# A nanobody against a phage cold-shock domain

A tryptophan lies on a β-strand of this target, sharing the surface with other aromatic side chains and several acidic loop residues. The protein is a cold-shock domain (CSD)-containing protein from an uncultured Caudovirales phage, and the binder is a nanobody.

Target sequence: MSDLEVYSGEVVWFHVEYGYGFITWQKDGVDQPDMFAHFSDIVLEGFKLLKAGQQVTFSLGTNNEGRPKATDIRIVG

Starting nanobody: QVQLQESGGGLVQPGGSLRLSCAASGSTFGISNLGWYRQPPGKQREWVATISRRGLPQYADSVKGRFAISRDNAKNTVYLQMNDLKPEDTAVYYCNAEGRDFESWGQGTQVTVSS

Co-folded model of the target and the binder:
């Protein structure tokens, strides 16, 4: 239940061939370290990619190495 | 290309401290995040800490409050101050750099916490 909160952010960069990138974001108005984004967490039919400057929403999760990552990444607008 | 060289590992008793350093060279201008991972004996590599270009740190729960990551952008160097070390911290520690179009890893430095 604690991971149901949805955050807003902006894509800093995303590398299509490597399948990952980073999202800049704030929590309660406080700047956070850039959030890791993997292509498998993008909610999109067809091509799963992001572009620098895109606005997104996401929830918090962790990867296989224990690092925080974005989950349920959705492009806004 | 970015090349990473770790230093500062060694043998320390429980409760002790070590400071790891990692110098980045090459095309360092594009580095967004610097960080540390570790691989304990016989276990998967696990994330330890990351620090952004803006100096915002993030830590794994297991090291929060004991480890401090910092970076010196003028020297292209990231540090990991490890305090109150425990046997569970024994691992090869790897430096990591992430940026647009690349990810780089150091060769690792051994940290052993044993009485």
């Amino acid at each position: 239940m604690s991971d149901l909160e949805v955050y807003s952010g902006e894509v800093v960069w995303f590398h299509v061939e490597y399948g990952y990138g980073f999202i800049t974001w704030q929590k309660d108005g406080v700047d956070q370290p850039d959030m890791f984004a993997h292509f498998s967490d993008i909610v999109l039919e067809g091509f799963k990619l992001l572009k620098a400057g895109q606005q997104v929403t996401f929830s918090l999760g962790t990867n296989n190495e224990g690092r925080p990552k974005a989950t349920d990444i959705r492009i806004v607008g | 290309q970015v090349q990473l060289q770790e230093s500062g590992g060694g043998l320390v008793q429980p409760g002790g401290s070590l400071r790891l350093s990692c110098a980045a060279s090459g095309s360092t201008f594009g580095i967004s995040n610097l960080g540390w991972y570790r691989q304990p004996p016989g276990k998967q590599r696990e994330w330890v800490a990351t620090i952004s270009r803006r100096g915002l740190p993030q830590y794994a729960d297991s090291v929060k409050g004991r480890f401090a990551i910092s970076r010196d952008n003028a020297k292209n160097t990231v540090y990991l101050q490890m305090n109150d070390l425990k046997p569970e911290d024994t691992a090869v520690y790897y430096c990591n750099a992430e940026g647009r179009d690349f990810e780089s890893w150091g060769q690792g430095t051994q940290v052993t916490v044993s009485s």

All structures and changes in binding here are computed, not measured. Numbering runs sequentially along each chain and follows no antibody scheme. Each mutant is made from, and compared with, the reference, meaning the best design so far.

In the starting model, the nanobody's framework meets target residues E65 to P68, CDR2 faces the target's D31 to D34 loop, and CDR1 and CDR3 approach the aromatic patch around target W13.

## CDR2 and the acidic loop

R54->I in CDR2 is predicted to be tolerated, ranking about level with the reference, which stays. The arginine forms salt bridges with target D31 and D34 and a hydrogen bond to the Q32 backbone, while isoleucine finds no lasting partner. Those bonds may be worth little, as is common for charge pairs exposed to water.

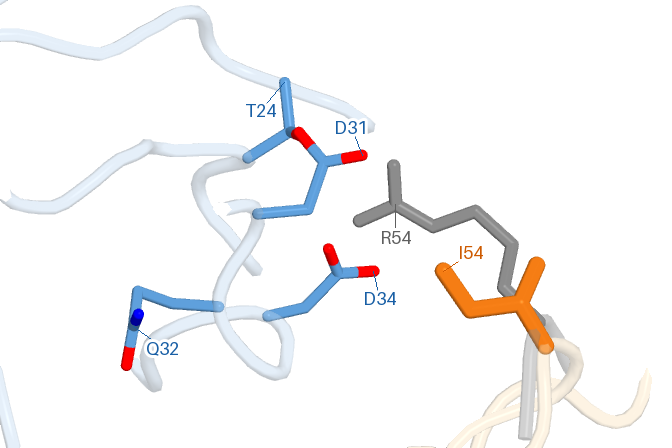
R54->I, with the old side chain in gray, the new one in orange, and target T24, D31, Q32 and D34 in blue. Only one of the repeated predictions is pictured each time, with dashes for its possible hydrogen bonds; the text follows the consensus of the predictions, so the two can differ.

P57->L, also in CDR2, leaves predicted affinity about unchanged and is not kept. Both proline and leucine merely graze target P33.

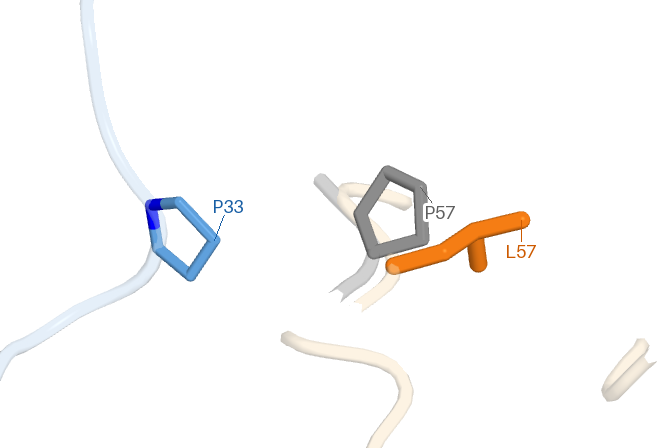
P57->L beside target P33.

## CDR1, CDR3 and the aromatic patch

The CDR3 mutant R100->P ranks higher and becomes the reference. Proline rests against target W13, as arginine does, and binder E103 gains a hydrogen bond to target Y20. Because proline restricts the backbone, it may hold CDR3 in a shape that suits the aromatic patch.

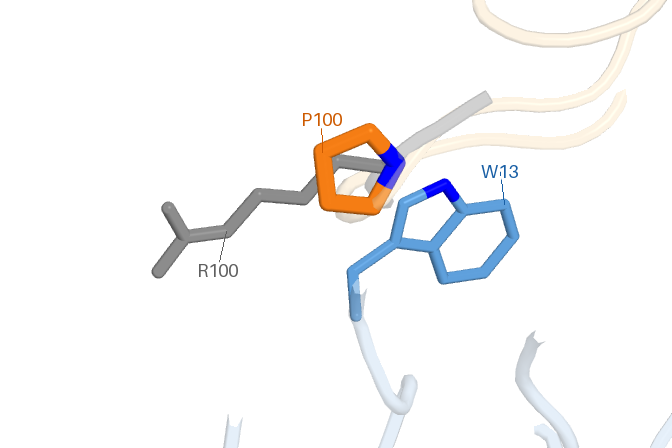
R100->P beside target W13.

With S32->A in CDR1, predicted affinity rises sharply, and the mutation is carried forward. Serine touches and hydrogen-bonds to target W13, whereas alanine has no persistent target contact. The gains appear elsewhere: binder N33 meets target F22, binder S52 meets target P33, and binder R53 meets target V12. Removing the hydroxyl plausibly lets CDR1 and CDR2 settle into a better overall fit.

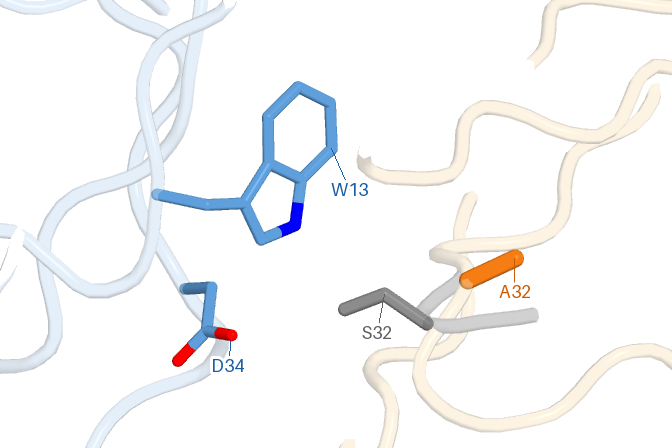
S32->A with target W13 and D34.

E103->D in CDR3 ranks about the same, so glutamate stays. The shorter acid keeps the hydrogen bond and packing with target Y20 and also lies against Y18. Either carboxylate seems able to serve Y20.

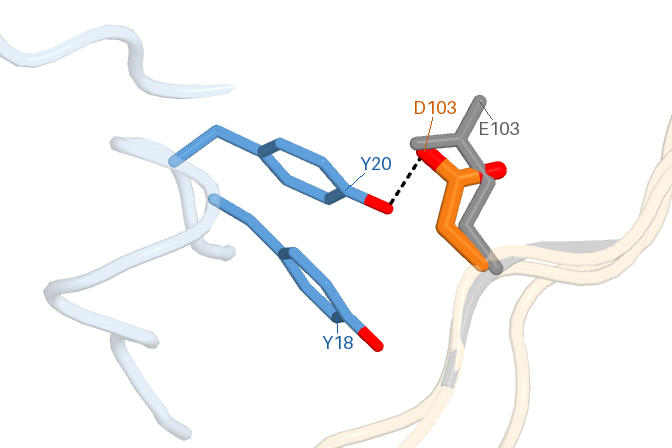
E103->D with target Y18 and Y20.

## Around the target's P33 and D34

L56->E in CDR2 is predicted to bind worse and is dropped. Leucine lies along target D31, Q32 and P33, but glutamate keeps only P33 and brings a negative charge near target D34. Repulsion is a likely cost. The salt bridge from binder R54 to target D31 also disappears, as does the hydrogen bond from binder E103 to target Y20.

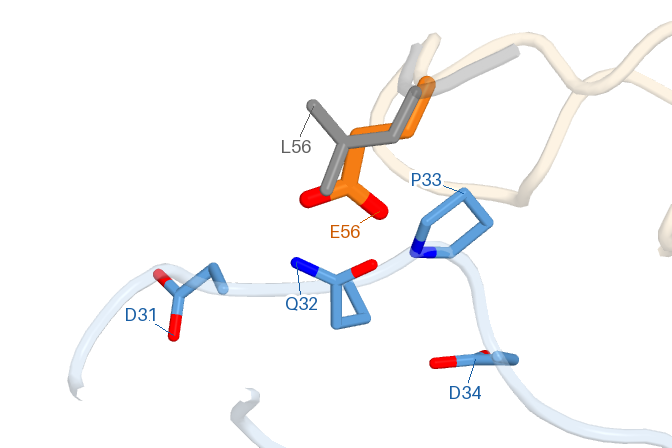
L56->E with target D31, Q32, P33 and D34.

S52->H in CDR2 underperforms badly in silico and is discarded. Histidine keeps serine's contact with target P33 and adds D34, and framework Q44 gains a hydrogen bond to the backbone of target N64. However, binder N33 leaves target F22, and binder R53 stops packing against target V12 and D34. The bulky ring may displace its neighbors.

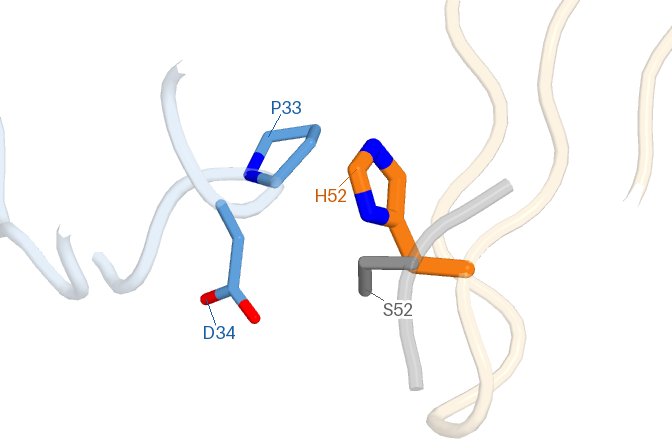
S52->H with target P33 and D34.

Next door, R53->N ranks lower, so arginine remains. Arginine lies against target V12 and D34 and forms a salt bridge with the latter, while the shorter, neutral asparagine only brushes D34. Binder S52 also loses target P33. Binder R54 picks up a salt bridge to D34, apparently without making up the difference.

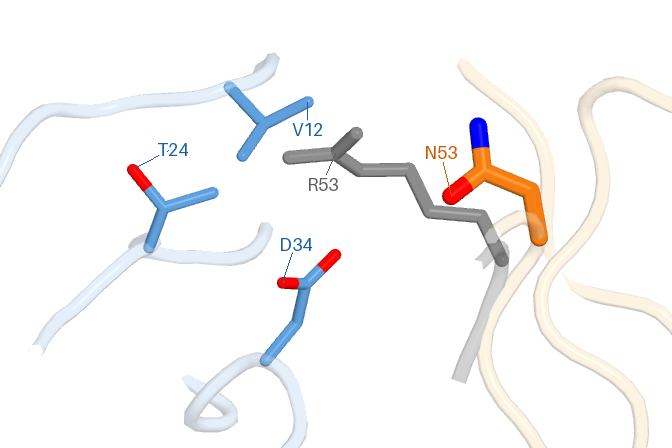
R53->N with target V12, T24 and D34.

## Across the aromatic patch and the acidic loop

Predicted affinity falls with F102->D in CDR3, and the reference stands. Both side chains make only glancing contact with target Y18 and Y20, so local contacts do not explain the result. Farther away, binder R53 loses its packing against target D34.

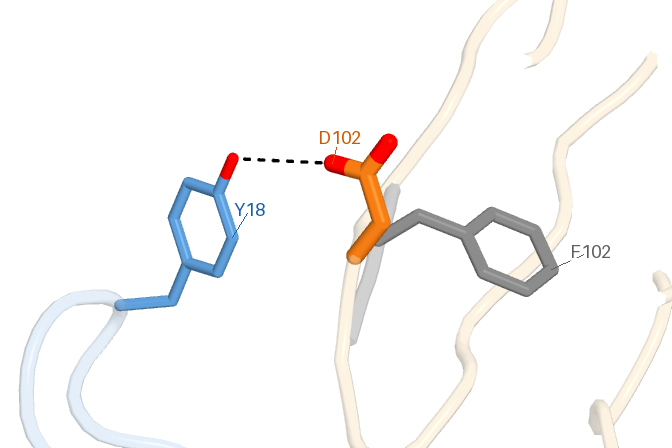
F102->D beside target Y18.

Back in CDR2, R53->V is predicted to be severely damaging and is set aside. Valine holds none of arginine's contacts with target V12 and D34, and binder S52 again slips off target P33. A small hydrophobic group appears to be no substitute for reach and positive charge.

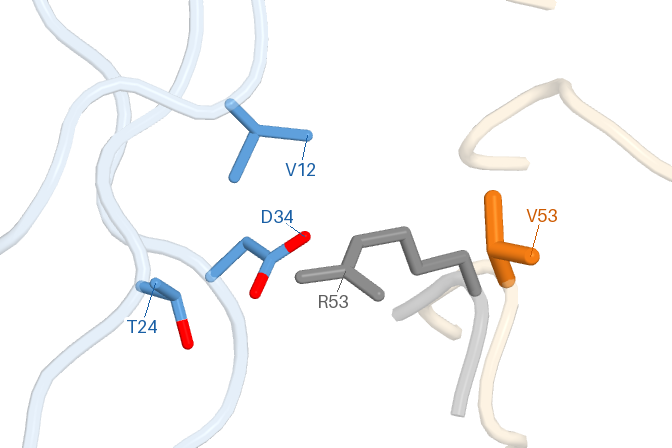
R53->V with target V12, T24 and D34.

S52->V underperforms the reference in silico and is not kept. Like histidine, valine touches target D34 as well as P33, while binder R53 loses its packing against D34. Binder R54 gains a salt bridge to target D34 and a hydrogen bond to the Q32 backbone. Even so, a branched side chain that cannot hydrogen-bond may sit poorly against this polar loop.

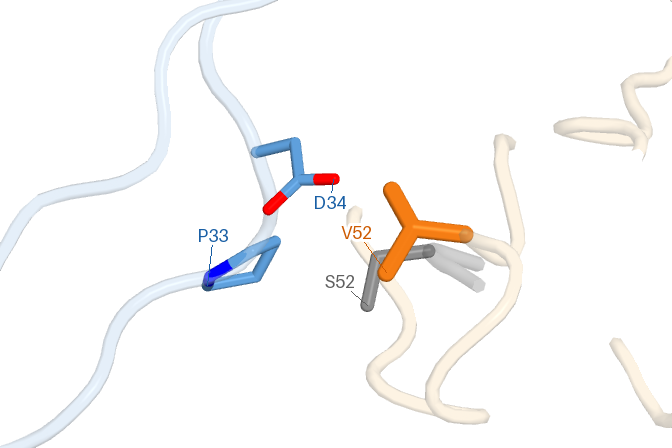
S52->V with target P33 and D34.

The CDR1 mutant N33->S ranks far lower, so asparagine is retained. Asparagine rests on target F22, whereas serine hardly reaches F22 or R67. Binder A32 now touches target W13, but binder S52 and R53 lose their packing against target P33, V12 and D34. This reverses much of what accompanies S32->A, suggesting that N33 helps seat CDR2.

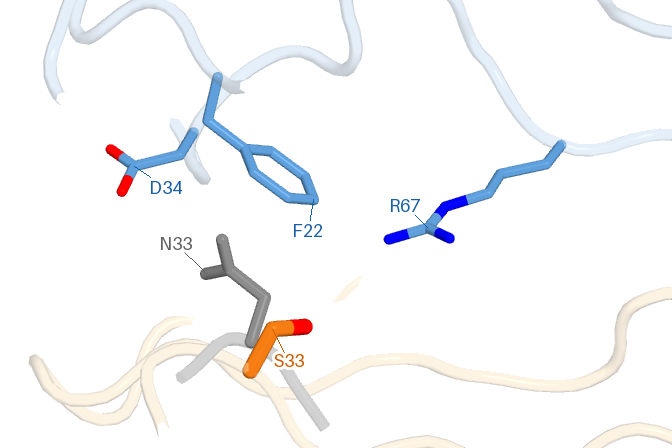
N33->S with target F22, D34 and R67.

## Along the CDR2 hairpin

S52->D is predicted to be advantageous and becomes the reference. Aspartate keeps the contact with target P33, adds D34, and hydrogen-bonds to the D34 backbone. Binder R54 gains bonds to target D34 and the Q32 backbone, although binder R53 and L56 lose packing against D34 and Q32, respectively.

Histidine and valine also reach D34, but only aspartate bonds to its backbone, which may explain the difference. As with L56->E, two acids end up close together. Here the hydrogen bond and the neighboring arginines probably offset the repulsion.

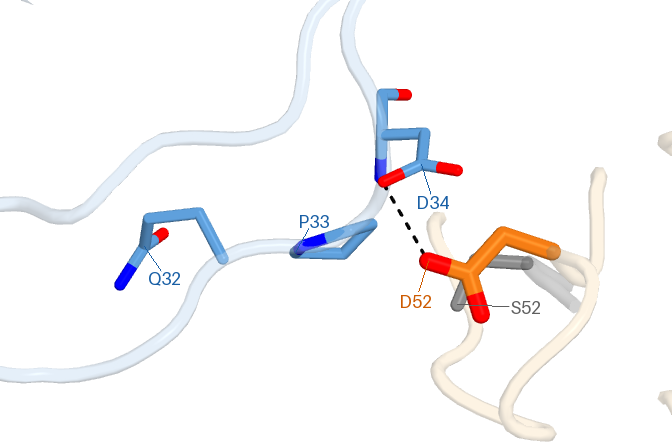
S52->D with target Q32, P33 and D34.

R53->E is predicted to bind far worse and is rejected. Arginine's contact with target V12 and salt bridge to D34 vanish, and glutamate finds nothing in their place. Binder D52 loses its packing on target P33, and binder E98 on target Y20, while binder A32 gains target W13. Together with the asparagine and valine mutants, this points to a need for a long, positive side chain.

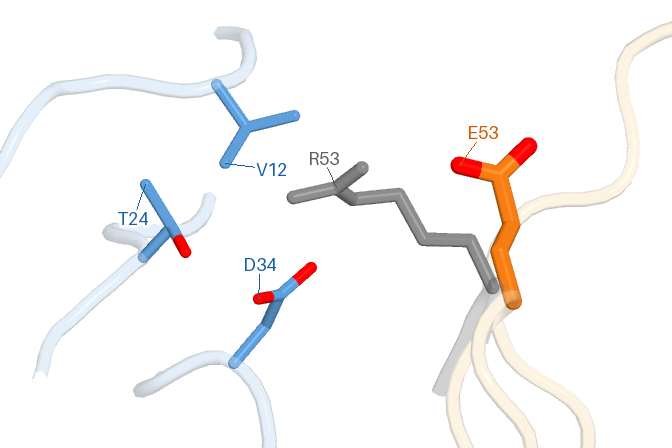
R53->E with target V12, T24 and D34.

P57->A is neutral in the ranking, and proline stays. Alanine skims target P33 just as proline does, and binder L56 regains target Q32 without evident benefit.

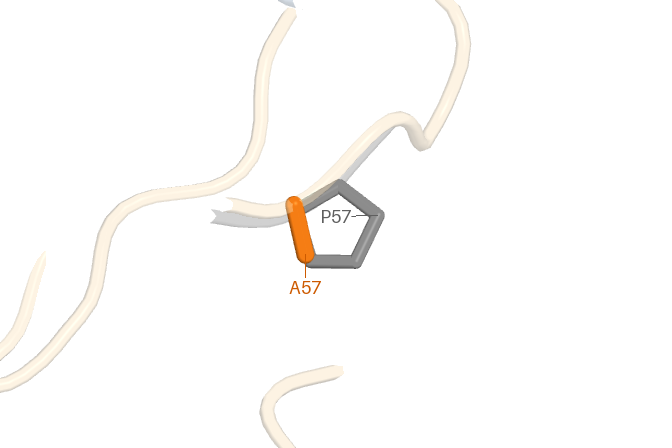
P57->A, with no target residue close enough to be drawn.

R54->K is predicted to be tolerated, with no clear gain, so the reference is unchanged. Lysine reproduces arginine's salt bridge to target D34 and hydrogen bond to the Q32 backbone. Since isoleucine is also tolerated in the starting design, this position seems permissive.

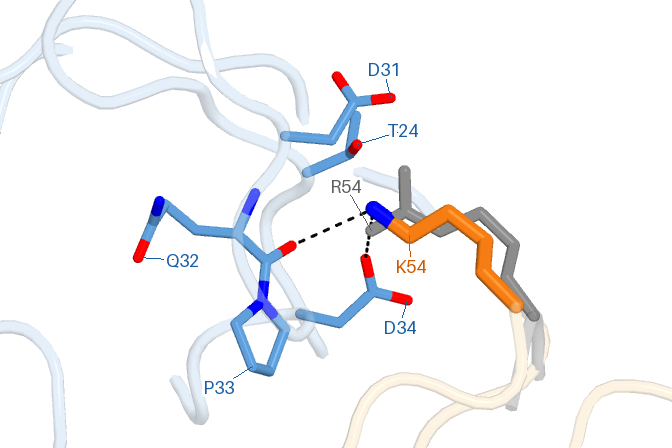
R54->K with target T24, D31, Q32, P33 and D34.

## The whole interface

The best design combines S32->A, S52->D and R100->P. It ranks far higher than the starting nanobody, and its interface is predicted with confidence.

Final nanobody: QVQLQESGGGLVQPGGSLRLSCAASGSTFGIANLGWYRQPPGKQREWVATIDRRGLPQYADSVKGRFAISRDNAKNTVYLQMNDLKPEDTAVYYCNAEGPDFESWGQGTQVTVSS

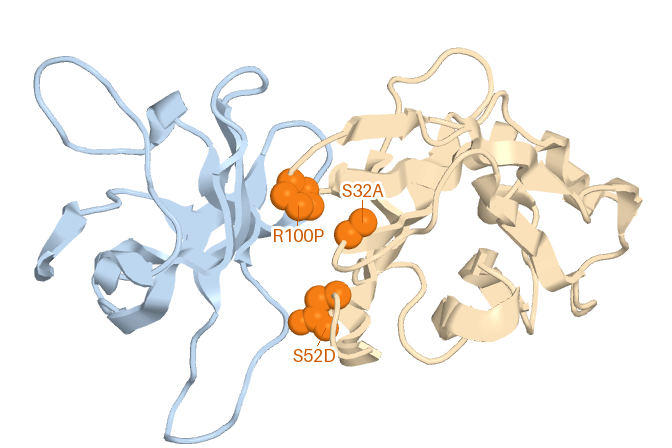
The final complex, with the target in pale blue, the binder in pale orange and the side chains that differ from the start as orange spheres.

The predictions favor a binder that covers three areas. Against the target's N64 to P68 stretch, framework W47 supplies a broad aromatic surface and a backbone hydrogen bond, Y37 bonds to target R67, and R45 pairs with target E65. CDR3's E98 adds a salt bridge to target R67. No mutant tests these positions, so their value is inferred from the models alone.

On the aromatic patch, the predictions favor proline at binder position 100 against target W13, asparagine at 33 against target F22, and alanine over serine at 32. Either acid serves at 103, beside target Y20, while 102 fares better as phenylalanine than as aspartate.

At the acidic loop, they favor arginine at binder position 53 to span target V12 and D34, aspartate at 52 to bond to the D34 backbone, and leucine at 56 against target P33. Positions 54 and 57 accept the substitutions tried. The changes to avoid, by these predictions, are bulky or branched side chains at 52, short neutral or acidic ones at 53, glutamate at 56, and shortening 33 to serine.